Target: acyl-coenzyme A thioesterase THEM4 from Pseudomonadota.

Target sequence: MNDALPSKPPILPRAPGGEVILCAECIRRGGCRLGITKEGIIGEHRTETLLMCPKDHEGGAGVAHGGWTASVIDEALGHLPLLCGQMTVTAKLSVEFVRPVPIERPLKLVAWRERVERNRWINAGELTLVSTGVVLARAHGEFAMRDQTRHFEKFREWIAAEENGG

Starting binder sequence: MYEHYAKQLEEYLIENAKGDKEMIKVAKKIAKEFLEEFKEEPELLLFLWQKKIDKFFEELKKHR

Folding the sequences together gives this model.
């Protein structure tokens, strides 16, 4: 063997609970503003996320805003490829709201890859209430593969040009 | 959280220095640069992370 190539570099650092935190406000606060506290791989292309809906994401009557539910599902399903070493961006997300999602209760979100089609991970997930195991929401999503360097550079270039009169 | 993230970068780069003392010094310098820039603009996390890794391996290539 001539020179061994370096191991594949990590896509990103992880917070102490294993969670992927990319949001600048979350970084400044030292924790996920959506309430995720643990995140990790539990099998081949399968992850588990532990979380609670924060009080300020209530939609009404102690129930999480549907947008919060969709947001944490998007996080978990999109983090799955990242944790497996593949940068992706969300292309499509579909959420089935099965039961009301309570605020401030321990929840679990399991995400897994069903298949890969062309340049997309087709991921699914279930949000459950930890105390009983009952399913609160189900989801599917499509996550388009991207090169980490090119994606970030393209975004910075696009938004700067768009807002400065392009 | 900033220092925790920078330490992860430092550890990864040092691992890839393979015991070369000069490259370990480079790894530590690059991780410090990451921390300083990351603290100023945490929105750039993914960009800075990849940029500093790329910088390290460019220096490694020149070194060898």
């Amino acid at each position: 063997m001539n020179d061994a190539l370096p191991s594949k570099p990590p896509i990103l650092p992880r917070a102490p609970g294993g969670e992927v935190i990319l949001c600048a406000e979350c970084i400044r606060r030292g924790g996920c503003r959506l309430g995720i506290t643990k995140e990790g791989i539990i099998g081949e292309h399968r992850t588990e996320t532990l979380l609670m809906c924060p009080k300020d994401h209530e939609g009404g009557a102690g129930v999480a805003h549907g947008g919060w539910t969709a947001s944490v599902i998007d996080e978990a399903l999109g983090h799955l490829p990242l944790l497996c070493g593949q940068m992706t961006v969300t292309a499509k997300l579909s959420v089935e709201f099965v039961r009301p999602v309570p605020i401030e209760r321990p929840l679990k979100l399991v995400a897994w890859r069903e298949r890969v089609e062309r340049n997309r991970w087709i991921n699914a997930g279930e949000l459950t209430l930890v105390s009983t195991g009952v399913v609160l929401a189900r989801a599917h999503g499509e996550f388009a593969m991207r090169d980490q360097t090119r994606h970030f550079e393209k975004f910075r270039e696009w938004i700067a040009a768009e807002e400065n009169g392009g | 959280m900033y220092e925790h993230y920078a330490k992860q970068l430092e550890e990864y780069l040092i691992e890839n220095a393979k015991g070369d003392k000069e490259m370990i010094k480079v790894a530590k310098k690059i991780a410090k640069e990451f921390l300083e820039e990351f603290k100023e603009e945490p929105e750039l996390l993914l960009f800075l992370w990849q940029k500093k890794i790329d910088k390290f391996f460019e220096e490694l290539k020149k070194h060898r």

All structures and all shifts in binding described here were computed predictions, and none was checked by experiment.

## Mutant 1

Gln8→Tyr/Gln50→Ser scored below the starting design, which remained the baseline. In binder helix 1, Gln8 had packed on target Pro13 and hydrogen-bonded to the Arg14 backbone, whereas tyrosine lay against target Ile11. In helix 3, Ser50 traded packing on target Thr149 for a hydrogen bond to Gln148. Binder His4 and Tyr5 also lost target Ala15, so helix 1 may have been less well seated.

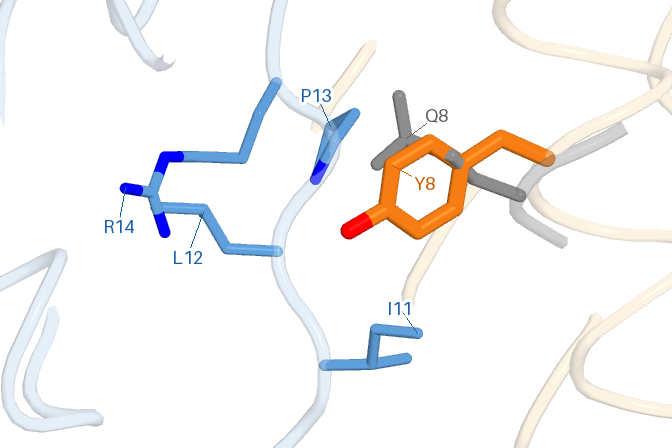
Gln8→Tyr, with the old side chain in gray, the new one in orange, and target Ile11, Leu12, Pro13 and Arg14 in blue. Only one of the repeated predictions is pictured each time, with dashes for its possible hydrogen bonds; some don't hold up in repeat predictions, and the text doesn't count them.

## Mutant 2

Trp49→Phe/Phe57→Trp/Lys61→Arg, all in helix 3, scored above the baseline and replaced it. Phe49 gave up tryptophan's hydrogen bonds to the target backbone at Pro10 and Ile11, and rested on Ile11 and Pro13. The other two positions had lacked steady contacts. Now Trp57 covered target Lys8 and Pro9 and hydrogen-bonded to the Pro6 backbone, which phenylalanine's side chain cannot do, while Arg61 reached target Leu5. This longer interface plausibly outweighed the lost bonds.

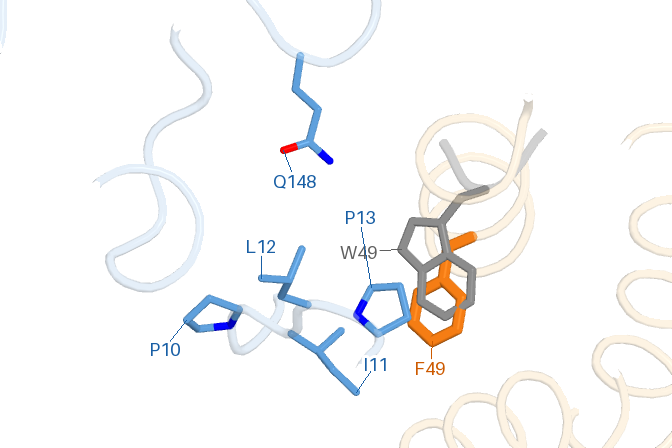
Trp49→Phe beside target Pro10, Ile11, Leu12 and Pro13.

## Mutant 3

Met1→Gln/Phe38→Tyr/Phe49→Tyr scored far below the baseline and could not be placed reliably on the target. Binder Met1 had only grazed the surface, but Phe38 in helix 2 had packed on target Ile27, and Phe49 on target Ile11 and Pro13. Hydroxyls may have suited those nonpolar patches poorly.

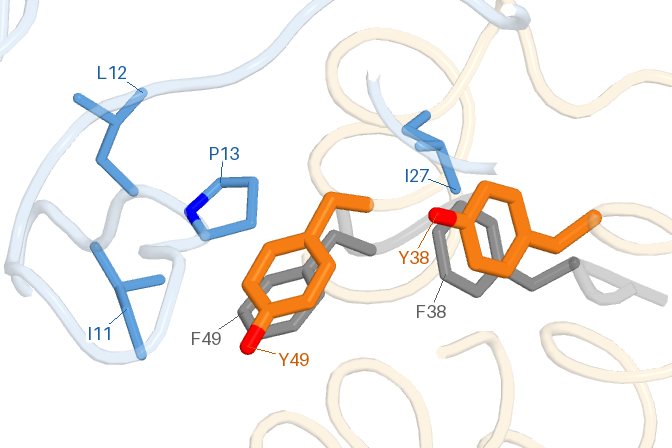
Phe49→Tyr and Phe38→Tyr with target Ile11, Leu12, Pro13 and Ile27.

## Mutant 4

With Tyr2→Val/Phe38→Pro/Phe49→Leu, the design scored far below the baseline, and its binding mode was uncertain. The changes removed aromatic rings that had met target Ile27 (binder Tyr2 and Phe38) and target Ile11 and Pro13 (binder Phe49). Proline, lacking a backbone NH, may also have disrupted helix 2.

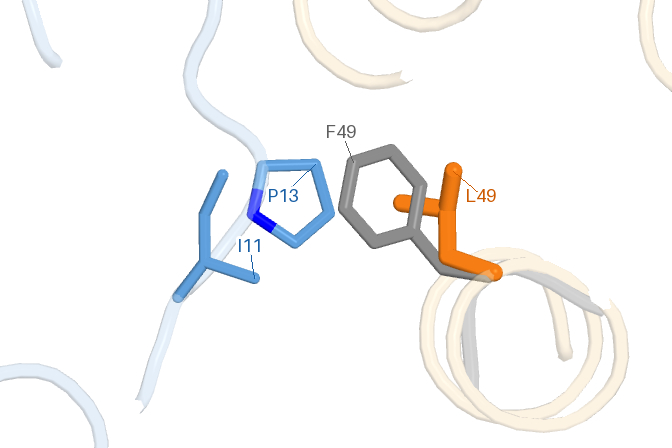
Phe49→Leu near target Ile11 and Pro13, with the mutant laid onto the earlier design's pose.

## Mutant 5

Phe38→His/Ile53→Glu scored far below the baseline. His38 only brushed target Ile27, where phenylalanine had packed. In helix 3, Ile53 had leaned on target Lys8, while glutamate moved to Pro10 and hydrogen-bonded to the Ile11 backbone. Binder Tyr12 and Asn16 both let go of target Pro9, and the new bond apparently did not repay these losses.

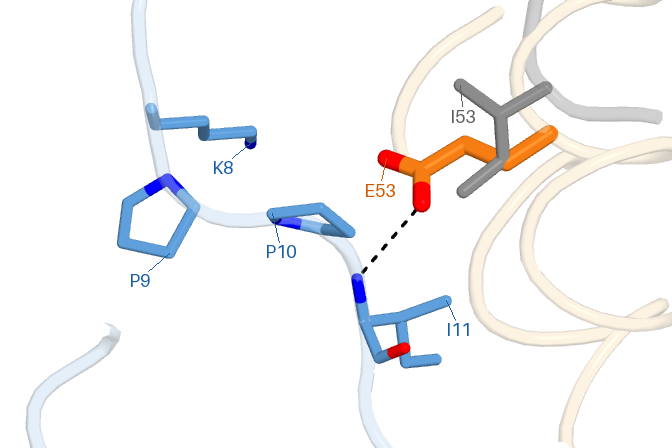
Ile53→Glu alongside target Lys8, Pro9, Pro10 and Ile11.

## Mutant 6

The combination Tyr5→Trp/Gln8→Glu/Phe49→Trp scored far below the baseline and gave no trustworthy complex. Binder Tyr5 had fitted against target Pro13, Arg14 and Ala15, where tryptophan may have been too bulky. Glutamate also lacked the amide donor that Gln8 probably offered the target's Arg14 backbone. Trp49 had been accommodated in the starting design, making it a less likely cause on its own.

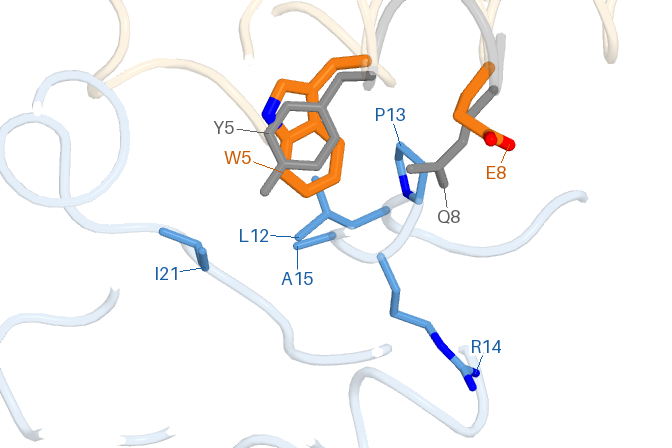
Tyr5→Trp and Gln8→Glu with target Pro13, Arg14, Ala15 and Ile21.

## Mutant 7

His4→Ile/Leu45→Phe/Leu60→Ile scored far below the baseline, with no dependable placement from which to read new contacts. Isoleucine could not reproduce the hydrogen bond from binder His4 to the target's Arg14 backbone. Leu45 had packed on target Pro13 and Ile27, and Leu60 on target Leu5, so altered shapes in helix 3 may have contributed.

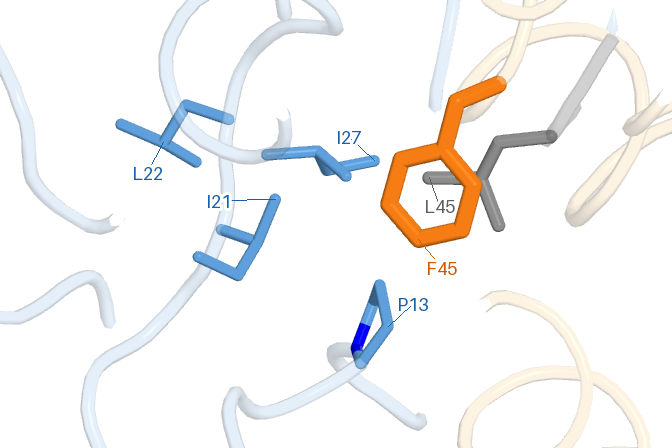
Leu45→Phe among target Pro13, Ile21, Leu22 and Ile27.

## Mutant 8

Gln50→Tyr/Arg64→Trp scored below the baseline. Gln50 had hardly reached target Lys8, whereas tyrosine packed on Ile11 and Leu82 and hydrogen-bonded to the Ile11 backbone. At the binder's C-terminus, Trp64 exchanged a salt bridge with target Asp3 for packing along Asn2 through Pro6. Binder Pro42 lost target Ile27, but contacts mostly grew and did not explain the result.

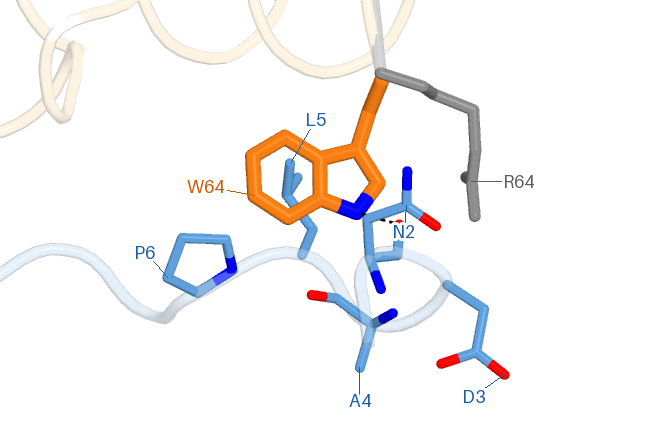
Arg64→Trp along target Asn2 through Pro6, with the old binder laid onto the new pose.

## Mutant 9

Tyr5→Phe/Arg64→Trp scored above the baseline, and both changes were carried forward. Without the hydroxyl, Phe5 still packed on target Pro13, Arg14 and Ala15. Trp64 replaced the salt bridge to target Asp3 with a hydrogen bond to its backbone and spread over Asp3 through Pro6. A broad ring plausibly suited this largely nonpolar stretch, although mutant 8 had shown that Trp64 did not guarantee a gain.

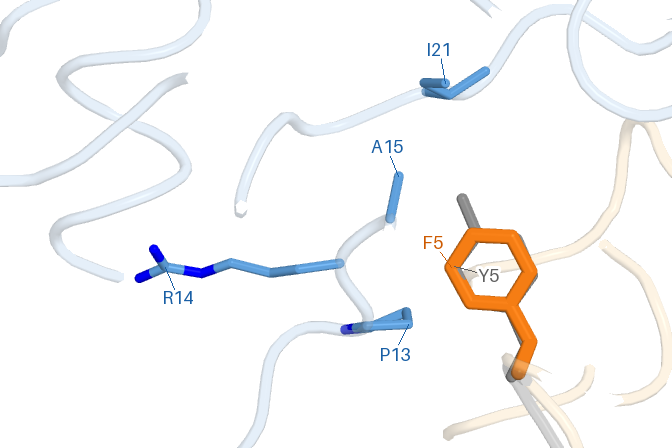
Tyr5→Phe against target Pro13, Arg14, Ala15 and Ile21.

## Mutant 10

The mutant carrying Asn16→Phe/Phe47→Ser/Leu60→Val scored far below the baseline. In helix 1, Phe16 only skimmed target Pro9, where asparagine had packed. Ser47 lost a marginal contact with target Gln148, and the shorter Val60 largely withdrew from target Leu5 and Pro6. Binder Trp57 also lost its hydrogen bond to target Pro6, suggesting a looser fit along the target's N-terminal segment.

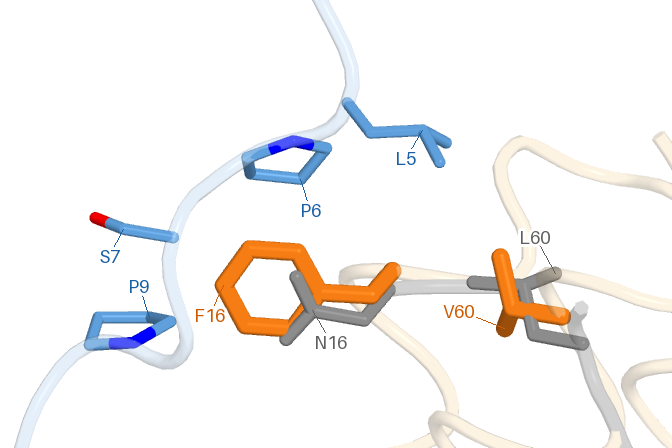
Asn16→Phe and Leu60→Val with target Leu5, Pro6, Ser7 and Pro9.

## Mutant 11

Asn16→Gln/Gln50→Tyr scored far below the baseline. Gln16 stayed on target Pro9, while Tyr50 swapped a faint contact with target Lys8 for packing on Leu82 and a hydrogen bond to the Ile11 backbone. The cost may have arisen elsewhere: binder Pro42 left target Ile27, Leu45 left target Pro13, and Trp64 lost its bond to target Asp3.

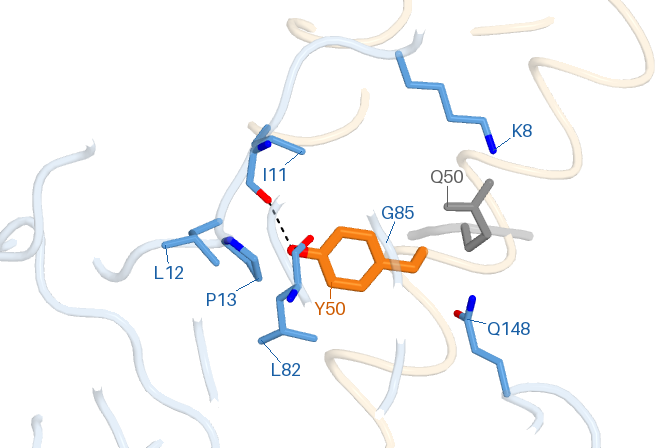
Gln50→Tyr with target Lys8, Ile11, Leu82 and Gln148.

## Mutant 12

Lys29→Glu/Phe47→Met/Gln50→Tyr scored above the baseline and took its place. Unlike the loosely engaged glutamine, Tyr50 hydrogen-bonded to the target's Ile11 backbone and packed on Ile11 and Gln148, without the Leu82 contact or the losses seen in mutants 8 and 11. Met47 gave up a slight touch on target Gln148, perhaps leaving room for the tyrosine. Position 29 in helix 2 had no steady target contact before or after, and no single change could be credited.

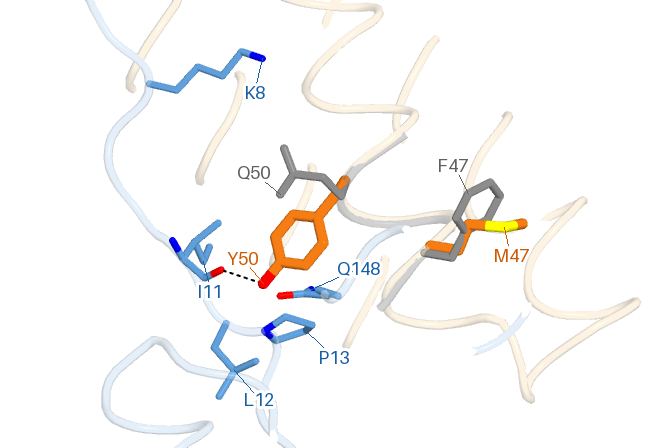
Gln50→Tyr and Phe47→Met near target Lys8, Ile11, Pro13 and Gln148.

## Mutant 13

After Phe5→Tyr/Trp64→Val, the design scored below the baseline. Tyr5 kept the ring's packing and added a hydrogen bond to the target's Ile21 backbone. Val64 scarcely met target Asn2 and Leu5, forfeiting tryptophan's broad packing and its bond to Asp3. This agreed with mutant 9, though the two positions had again changed together.

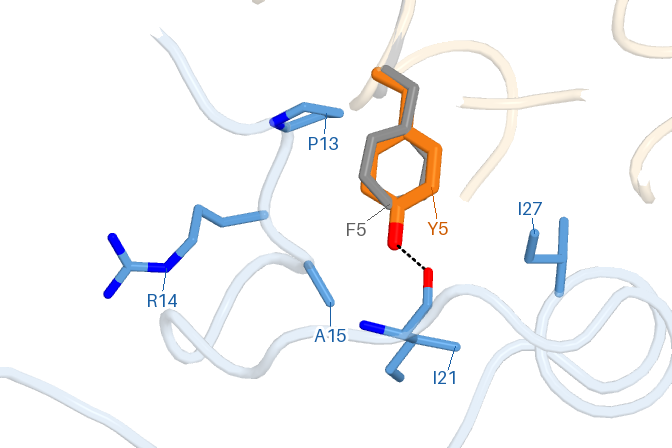
Phe5→Tyr beside target Pro13, Arg14, Ala15 and Ile21.

## Mutant 14

Glu43→Leu/Leu45→Phe/Leu46→Met scored far below the baseline. In the loop before helix 3, Leu43 settled on target Ala24, which glutamate had only grazed. Phe45 kept target Pro13 and Ile27, and Met46 kept target Pro13 and Leu22. However, binder Pro42 lost target Ile27 and Arg28, and Tyr50 stopped packing on target Ile11, so the new shapes may have displaced their neighbors.

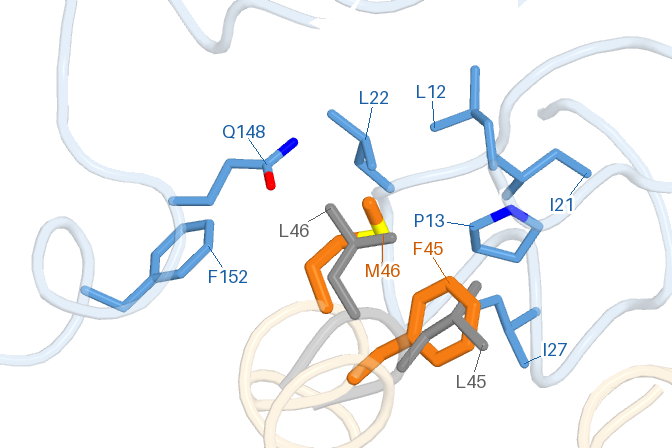
Leu46→Met and Leu45→Phe with target Pro13, Ile21, Leu22 and Ile27.

## Mutant 15

The pair His4→Asp/Leu45→Phe scored far below the baseline. Asp4 lost histidine's hydrogen bond to target Arg14 and its packing on Ala15, retaining only a faint contact with Pro16. Phe45 gained target Ile21, while binder Met1 lost target Ile21 and Gly30, and Tyr2 lost target Ile27. Either change could have unseated the start of helix 1.

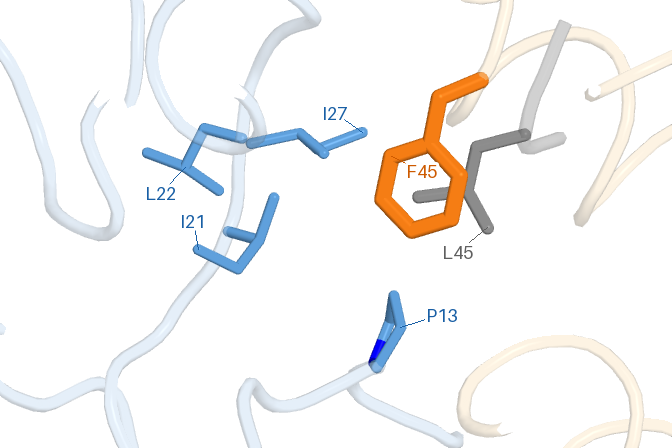
Leu45→Phe facing target Pro13, Ile21, Leu22 and Ile27.

## Mutant 16

Leu46→Phe/Ile53→Gln scored far below the baseline. Phe46 added target Leu12, Val20 and Leu82 to leucine's contacts. Gln53 left target Lys8 for Pro10 and hydrogen-bonded to the Ile11 backbone, while binder Tyr12 lost target Pro9. Glu53 had been accompanied by the same pattern, suggesting that a polar residue here drew the target loop out of position.

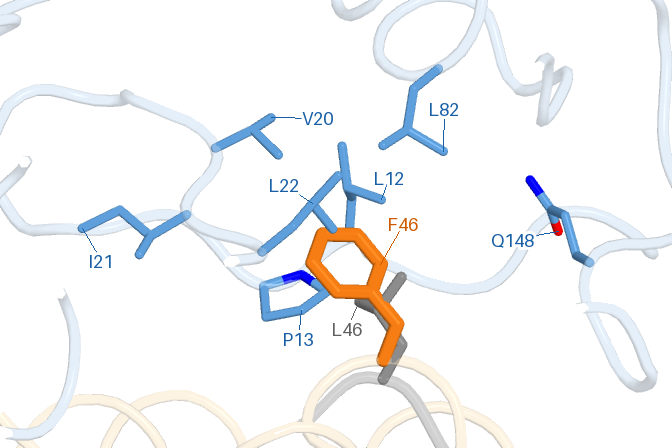
Leu46→Phe among target Leu12, Pro13, Val20, Leu22 and Leu82.

## Best design

Mutant 12 was the best overall and scored far above the start, with a confidently predicted interface. It carried Tyr5→Phe/Lys29→Glu/Phe47→Met/Trp49→Phe/Gln50→Tyr/Phe57→Trp/Lys61→Arg/Arg64→Trp.

Final binder sequence: MYEHFAKQLEEYLIENAKGDKEMIKVAKEIAKEFLEEFKEEPELLLMLFYKKIDKFWEELRKHW

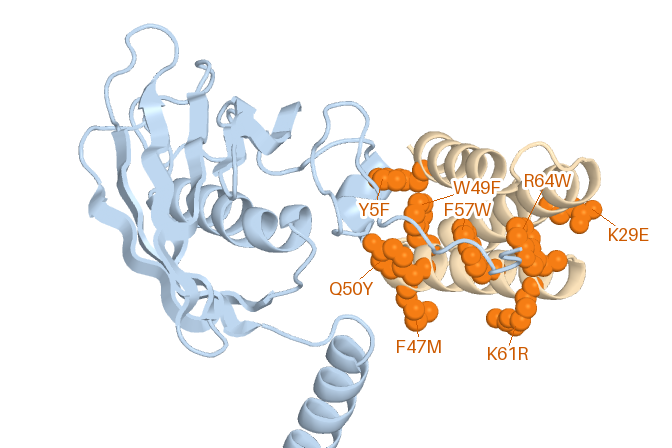
The final complex, with the target in pale blue, the binder in pale orange, and side chains that differ from the start as orange spheres.

The predictions favored a binder that followed the target's proline-rich loop from Asp3 to Pro16, combining nonpolar packing with hydrogen bonds to its backbone. In helix 1, that meant His4 and Gln8 bonding to target Arg14, Tyr12 bonding to target Pro9 with Asn16 alongside, and Phe5 lying over target Pro13 through Ala15. Binder Tyr2, Phe38 and Pro42 covered target Ile27, while leucines at 45 and 46 and phenylalanine at 49 surrounded target Pro13. Further along, the predictions favored rings that could also donate hydrogen bonds: Trp57 to target Pro6, Trp64 to target Asp3, and Tyr50 to target Ile11, the last only in the company of Glu29 and Met47. Binder Leu60 and Arg61 covered target Leu5.

The predictions disfavored designs with phenylalanine at binder position 45 or 46, polar residues at 53, valine at 60 or 64, or replacements for His4, Gln8, Asn16 or Phe38, though none of these changes was tested alone. Added contacts often failed to help when the binder lost existing ones at target Pro9, Arg14 or Ile27.